Engineer: The target is a glutaredoxin from Nitrosopumilales, possibly just one domain of the protein, and the binder is a nanobody.

Target sequence: MEKIIVFVVPAVNGHLKIIQSNLKMNHKIEILTTPSCGNCKVVEAMLDEMNIKYTVIDVTEKPEYLEKYPIFTAPGVVIDDKLVFTGIPKKHELLEKLSA

Starting nanobody: EVQLVESGGGTVQPGGSLRLSCEVSGTLSGNKLEGWDRQAPGKQRELVATITSRGRPYYADSVKGRFAISRDKDKNTVYLEMNNLKPEDTAVYYCDVLHVLSSSGVFTRSWGQGTQVTVSS

A model of the two together, with the target as the first chain:
Amino acid sequence: MEKIIVFVVPAVNGHLKIIQSNLKMNHKIEILTTPSCGNCKVVEAMLDEMNIKYTVIDVTEKPEYLEKYPIFTAPGVVIDDKLVFTGIPKKHELLEKLSA
Amino acid sequence: EVQLVESGGGTVQPGGSLRLSCEVSGTLSGNKLEGWDRQAPGKQRELVATITSRGRPYYADSVKGRFAISRDKDKNTVYLEMNNLKPEDTAVYYCDVLHVLSSSGVFTRSWGQGTQVTVSS
Repeated sequence: MEKIIVFVVPAVNGHLKIIQSNLKMNHKIEILTTPSCGNCKVVEAMLDEMNIKYTVIDVTEKPEYLEKYPIFTAPGVVIDDKLVFTGIPKKHELLEKLSA
Repeated sequence: EVQLVESGGGTVQPGGSLRLSCEVSGTLSGNKLEGWDRQAPGKQRELVATITSRGRPYYADSVKGRFAISRDKDKNTVYLEMNNLKPEDTAVYYCDVLHVLSSSGVFTRSWGQGTQVTVSS
């Protein structure tokens, strides 16, 4: 299933630019977190804004995720069983991964 | 600083049992993972078992059903009960503690010097 996301951003030449992306809504997304992780909340907010479902995994509660996805800092962004980002991704990079 | 002292290793016949102990000293607070890794000659270090601060255990598939991890908070000691030991369990076993230091999710990890477990017929 695809969802087209359209938004408007300022362009370098002083005009507005329309960005359109074909967002696939069937990705399995897991956010690897720790307790009270502020950066994790930023990533969660990005996904909420895009109306994308995800699961939050506290790695200190579920250490199997640290064995499978060895991260040194949260958040870890796992898309379709692959660790794709660590830390806060840029919004356009996240959109690109979710549009493939 | 955290200090980890392992004990309880040794040589045992297949099917035998051993109990490993890890005394944890030093200042730690907040959420942590305490557990055991092992490394056999010529192989990469692998997770054996870990226990969360709430007491939930996790086991590698190769030891599930045979090993049991537990913690005595009063003694600051983590135990690994190893039963029905097999030659493939032969390795140096390391106690480890993973501690989350900040709300940004940065980890600190400490290991002991290891204790040898040998399973031979």

Where is the site?

Analyst: Numbering sequentially along each chain, it spans the target's loop around Thr34 and Pro35, the stretch from Asp58 into the helix bearing Pro63, Glu64, Leu66 and Glu67, and the loop from Ile71 to Ala74. All structures and binding effects here come from computation, not measurement.

Engineer: The first trial is F107L, in CDR3. Is predicted binding gained or reduced?

Analyst: Gained, by a large margin. The binder's Phe107 lies against the target's Thr34, Leu66, Ile71, Phe72 and Thr73. Leucine keeps Leu66, Ile71 and Phe72 and adds a backbone-to-backbone hydrogen bond with Phe72, while the binder's Thr52 gains contact with Pro63. The smaller hydrophobic side chain may let the backbones approach more closely. This becomes the template, the best design so far, on which further changes are made.

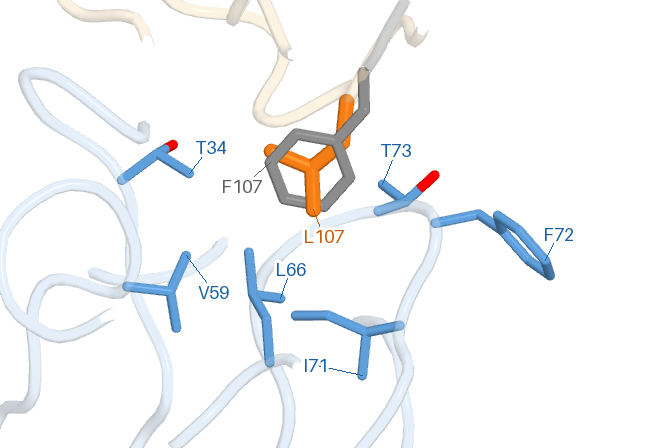
F107L beside the target's Leu66, Ile71 and Phe72, with the old side chain gray, the new one orange and target residues blue. Throughout, dashed lines are the polar contacts of just the one model drawn; only those that persist from model to model count as bonds in the text.

Engineer: Would S103N+S104G, also in CDR3, likely compromise the hold on the target?

Analyst: Unlikely; the hold is predicted to tighten. Asn103, like the serine, only grazes the target's Ser36 to Gly38. Ser104 brushes Thr73 and Ala74, whereas Gly104 hydrogen-bonds to Thr34 through its backbone, and the binder's Leu107 trades Ile71 for Thr34. Glycine's flexibility may help, though neither change is tested alone. Both join the template.

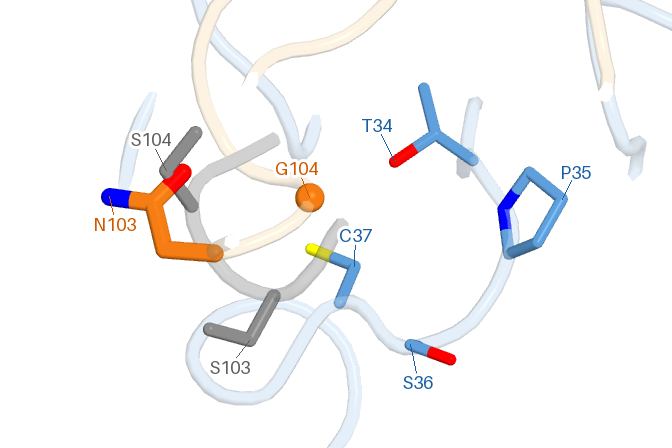
S103N+S104G near the target's Thr34, Pro35, Ser36 and Cys37.

Engineer: Would T50E+R109Q tighten or loosen the grip?

Analyst: Loosen it greatly, the predictions say, with no reliable binding arrangement emerging. In the template, Thr50 of CDR2 rests on the target's Pro63, and Arg109 of CDR3 skims Leu66. Adding a negative charge and removing a positive one may be costly near so many target glutamates. Neither is kept.

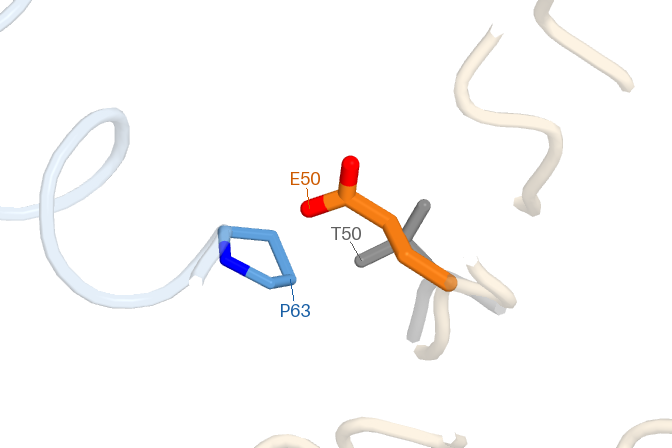
T50E beside the target's Pro63.

Engineer: Does L33T+T52F hurt predicted binding?

Analyst: Yes, severely, and again the binder's placement is uncertain. Leu33 in CDR1 normally covers the target's Thr60 and Pro63, and Thr52 in CDR2 meets Glu61 and Pro63. Threonine offers less nonpolar surface than leucine, and phenylalanine may be too bulky at 52; either could be responsible. The template stays.

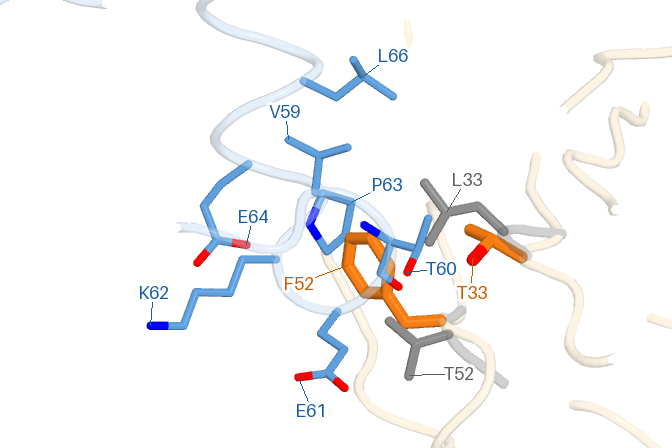
L33T+T52F laid onto the earlier design's pose, near the target's Thr60, Glu61 and Pro63.

Engineer: Does L98F+G104M, in CDR3, do anything to binding at all?

Analyst: Yes, it is predicted to weaken it sharply. Leu98 touches the target's Leu66, but Phe98 finds no stable contact. Met104 loses the backbone bond to Thr34 and only brushes Thr73 and Ala74, much as serine does. The binder's Leu107 regains Ile71, which apparently cannot compensate. Both changes are dropped.

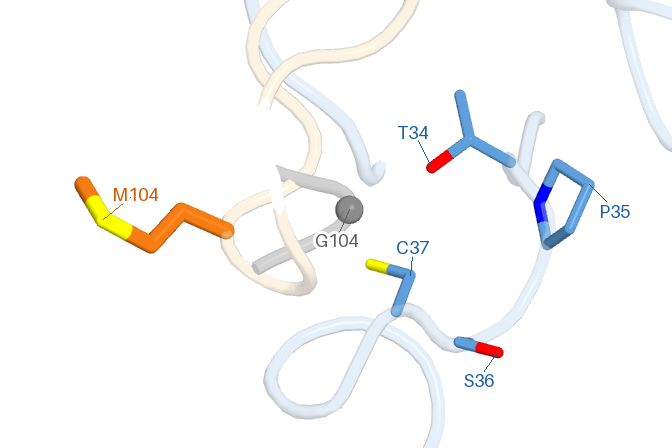
G104M near the target's Thr34, Pro35, Ser36 and Cys37.

Engineer: Is binding gained or reduced with N31S+G105W?

Analyst: Much reduced, as modelled. Asn31 in CDR1 sits against the target's Pro35 and Thr60, and the shorter serine holds neither. Trp105 in CDR3 keeps the glycine's backbone bond with Ala74 and adds contact with Asn39, Thr73 and Ala74. The binder's Lys32 reaches Thr60, but its Leu98 leaves Leu66, so the large ring may displace the loop. The pair is set aside.

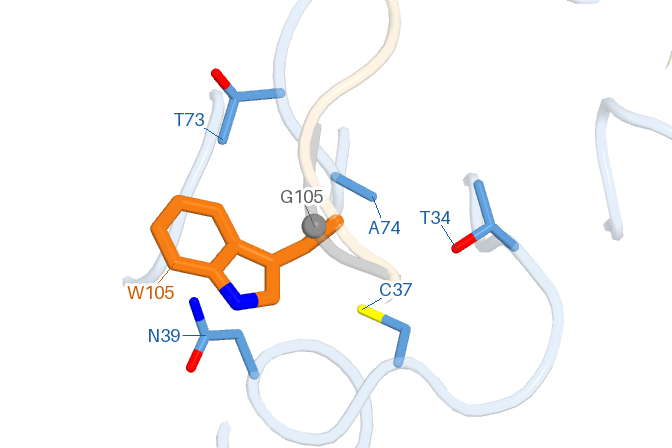
G105W near the target's Asn39, Thr73 and Ala74.

Engineer: Would L33M+R54Y likely compromise the hold?

Analyst: Yes, the predicted hold is weaker. Met33 still covers the target's Thr60 and Pro63. In CDR2, Tyr54 touches Glu61 but cannot replace arginine's salt bridge to it, and the binder's Tyr58 stops packing against Glu67. Lost charge pairing is a plausible cause, though methionine may contribute. The template is unchanged.

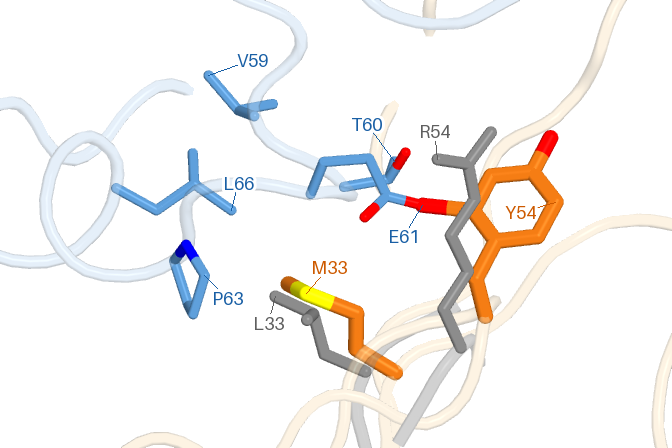
L33M+R54Y near the target's Thr60, Glu61 and Pro63.

Engineer: Would N31S+Y58K tighten or loosen the grip?

Analyst: It is expected to loosen it. Ser31 again loses the target's Pro35 and Thr60. Tyr58 in CDR2 spans Pro63, Glu64 and Glu67, hydrogen-bonding to the last. Lysine gives up Glu67, keeps Pro63, bonds to Glu61's backbone and forms a salt bridge with Glu64. The binder's Thr52, Ser53 and Arg54 gain hydrogen bonds to Glu61, but its Arg54 and Arg56 lose their salt bridges to Glu61 and Glu64. The added charge seems to reshuffle pairings more than add to them. Neither change carries forward.

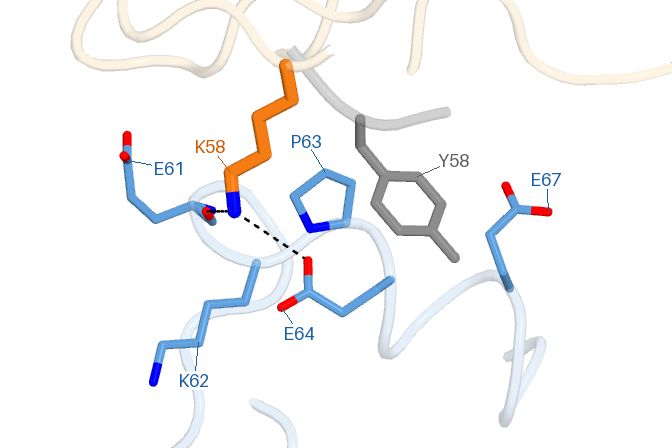
Y58K beside the target's Glu61, Pro63, Glu64 and Glu67.

Engineer: Does H99Q hurt binding?

Analyst: No, predicted binding is essentially unchanged. Neither histidine nor glutamine at this CDR3 position has a lasting contact with the target, so the template keeps His99.

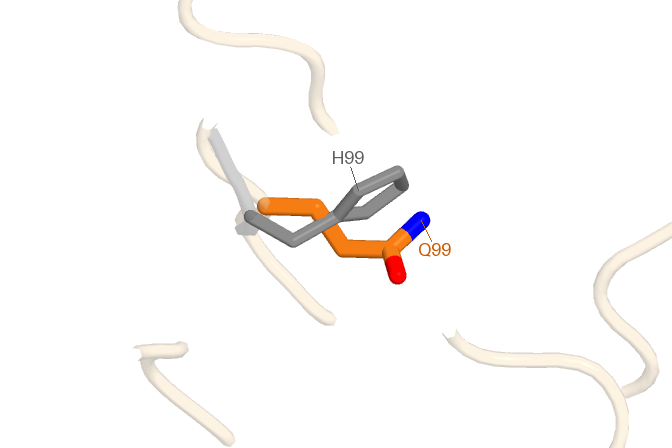
H99Q, with no target residue close enough to be drawn.

Engineer: Does G105S+L107W do anything to binding?

Analyst: Yes, computed binding is far weaker. Ser105 preserves the backbone bond with the target's Ala74. Trp107 spreads further than leucine, adding Val59, Ile71, Thr73 and Ala74, and bonds to Ile71's backbone. However, the backbone pairing with Phe72 disappears, and the binder's Leu98 loses Leu66. Phenylalanine also lacks that pairing, suggesting that large rings fit poorly at 107, though Ser105 may share the blame. The template stands.

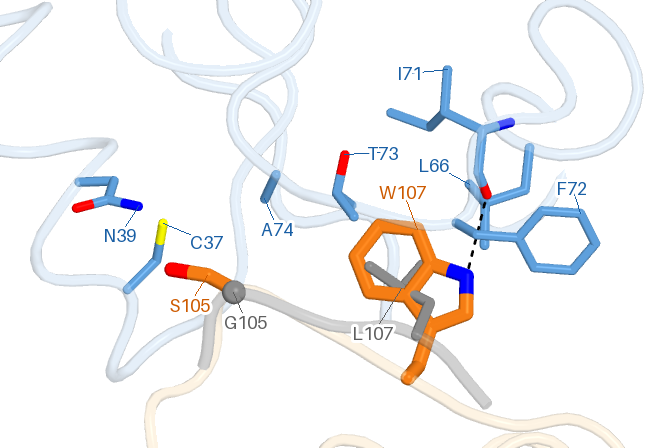
G105S+L107W near the target's Leu66, Ile71, Phe72, Thr73 and Ala74.

Engineer: Is binding gained or reduced with L33E+V100T?

Analyst: Greatly reduced, by prediction. Glu33 still meets the target's Thr60 and Pro63, and Thr100 in CDR3 still meets Thr34. Only the packing of the binder's Tyr58 against Glu67 goes, so the contacts explain little. Both changes put polar groups where nonpolar ones sit, and burying a charge near Glu61 could be especially costly. Neither is adopted.

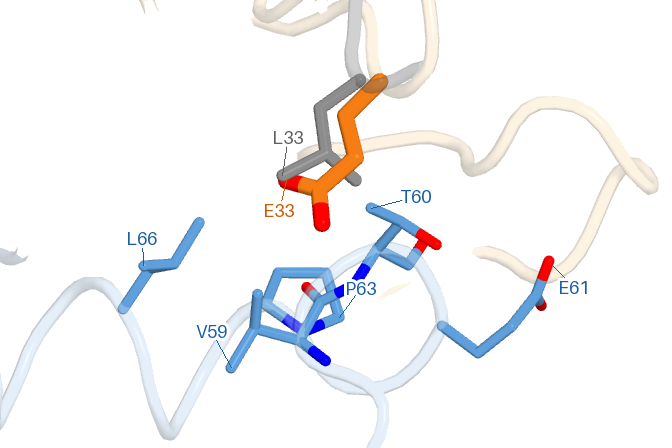
L33E near the target's Thr60, Glu61 and Pro63.

Engineer: Would H99Q+L101I likely compromise the hold?

Analyst: Unlikely; the predictions favor a tighter hold. Neither CDR3 position touches the target consistently, before or after, so contacts give no explanation. Since H99Q alone is neutral, the gain probably comes from Ile101 or the combination, perhaps through loop shape. Both enter the template.

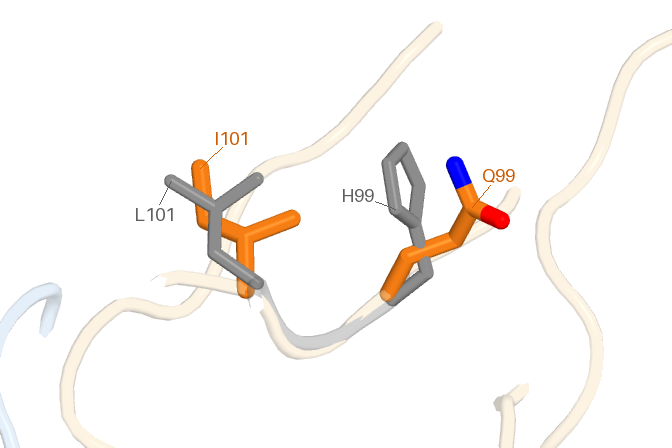
H99Q+L101I, with no target residue near enough to show.

Engineer: Would N31P tighten or loosen the grip?

Analyst: Neither, in the predictions. The template's Asn31 now hydrogen-bonds to the target's Thr60 as well as lying against it and Pro35. Proline keeps the packing without the bond, which suggests the bond is dispensable. Asn31 stays.

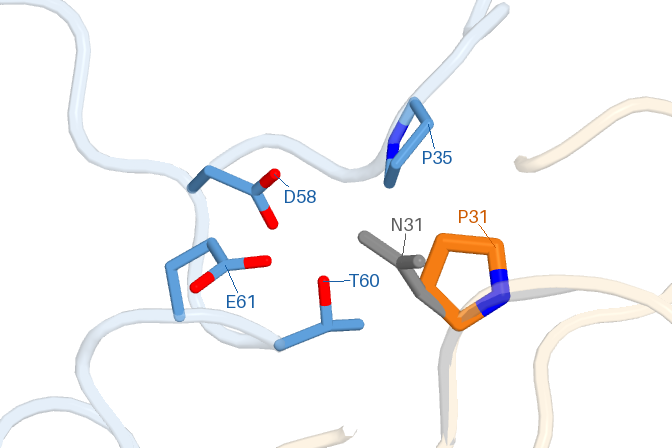
N31P near the target's Pro35, Asp58, Thr60 and Glu61.

Engineer: Does T52Q+V100Q hurt binding?

Analyst: Yes, predicted binding falls steeply, and no dependable complex forms. Thr52 fits against the target's Glu61 and Pro63, and Val100 against Thr34. Longer, polar glutamines may not fit where these compact side chains do, though the effects cannot be separated. Both are discarded.

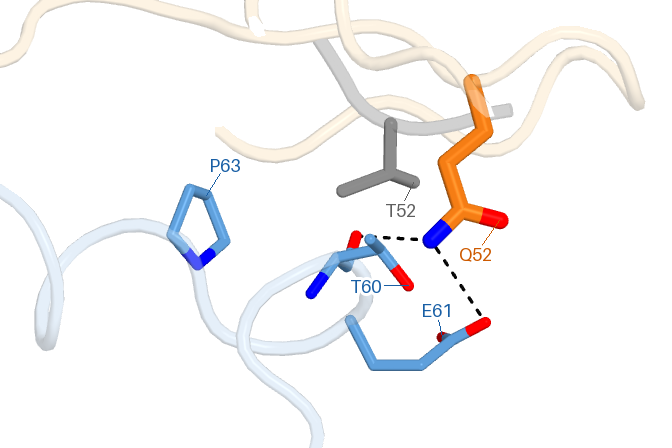
T52Q near the target's Thr60, Glu61 and Pro63.

Engineer: Does G30R+S102G do anything to binding?

Analyst: Yes, it weakens modelled binding. Neither position, in CDR1 and CDR3 respectively, has a firm target contact before or after. The binder's Asn31 loses its hydrogen bond to Thr60, but N31P loses that harmlessly, so the cause is unclear. Moving glycines may alter the loops' shapes. The template is retained.

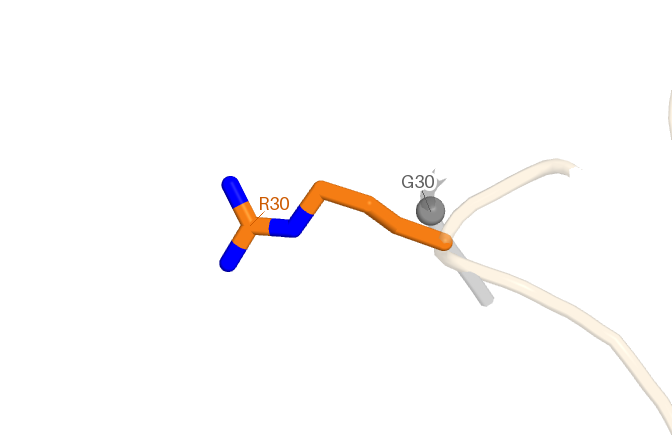
G30R, with no target residue close enough to appear.

Engineer: Is binding gained or reduced with S29F+V106R?

Analyst: Neither; it is predicted to stay about level. Position 29 in CDR1 remains without a steady partner, and Arg106 in CDR3 only grazes the target's Phe72, as valine does. The binder's Asn31 loses both its bond and its packing with Thr60, at no evident net cost. The pair is not kept.

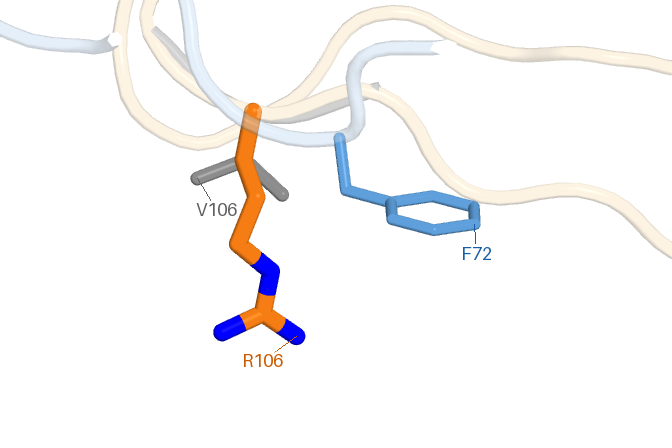
V106R beside the target's Phe72.

Engineer: Which design is best overall?

Analyst: The one carrying H99Q+L101I+S103N+S104G+F107L. It is predicted to bind far better than the start, with moderate confidence in the interface.

Final sequence: EVQLVESGGGTVQPGGSLRLSCEVSGTLSGNKLEGWDRQAPGKQRELVATITSRGRPYYADSVKGRFAISRDKDKNTVYLEMNNLKPEDTAVYYCDVLQVISNGGVLTRSWGQGTQVTVSS

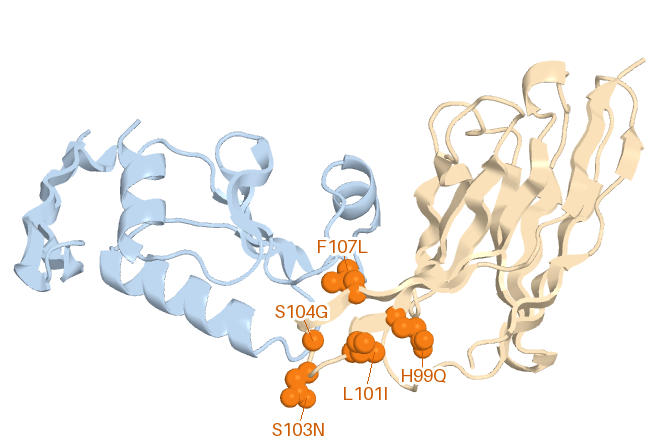
The final complex, target pale blue and binder pale orange, with side chains that differ from the start as orange spheres.

Engineer: What does this target want from a binder?

Analyst: In CDR3, the predictions favor a medium-sized hydrophobic side chain, Leu107, against the target's Thr34, Leu66 and Phe72, with backbone pairing to Phe72. The best design also has flexible Gly104 and Gly105 bonding through their backbones to Thr34 and Ala74, nonpolar Leu98 on Leu66 and Val100 on Thr34, and Ile101 away from the target.

Around the target's Thr60 and Pro63, they favor the binder's nonpolar Leu33 and compact Thr50 and Thr52, with asparagine or proline at 31 reaching Pro35. The acidic Glu61, Glu64 and Glu67 appear to suit arginines at 54 and 56 and the ring and hydroxyl of Tyr58, with framework Leu47 also against Glu67.

They argue against acidic residues at 33 or 50, bulk at 52, 104 or 105, large rings at 98 or 107, polar groups at 100 and serine at 31. Most of those warnings rest on paired changes, so they are tentative, but extra contacts that come at the cost of existing ones are a poor guide to predicted binding here.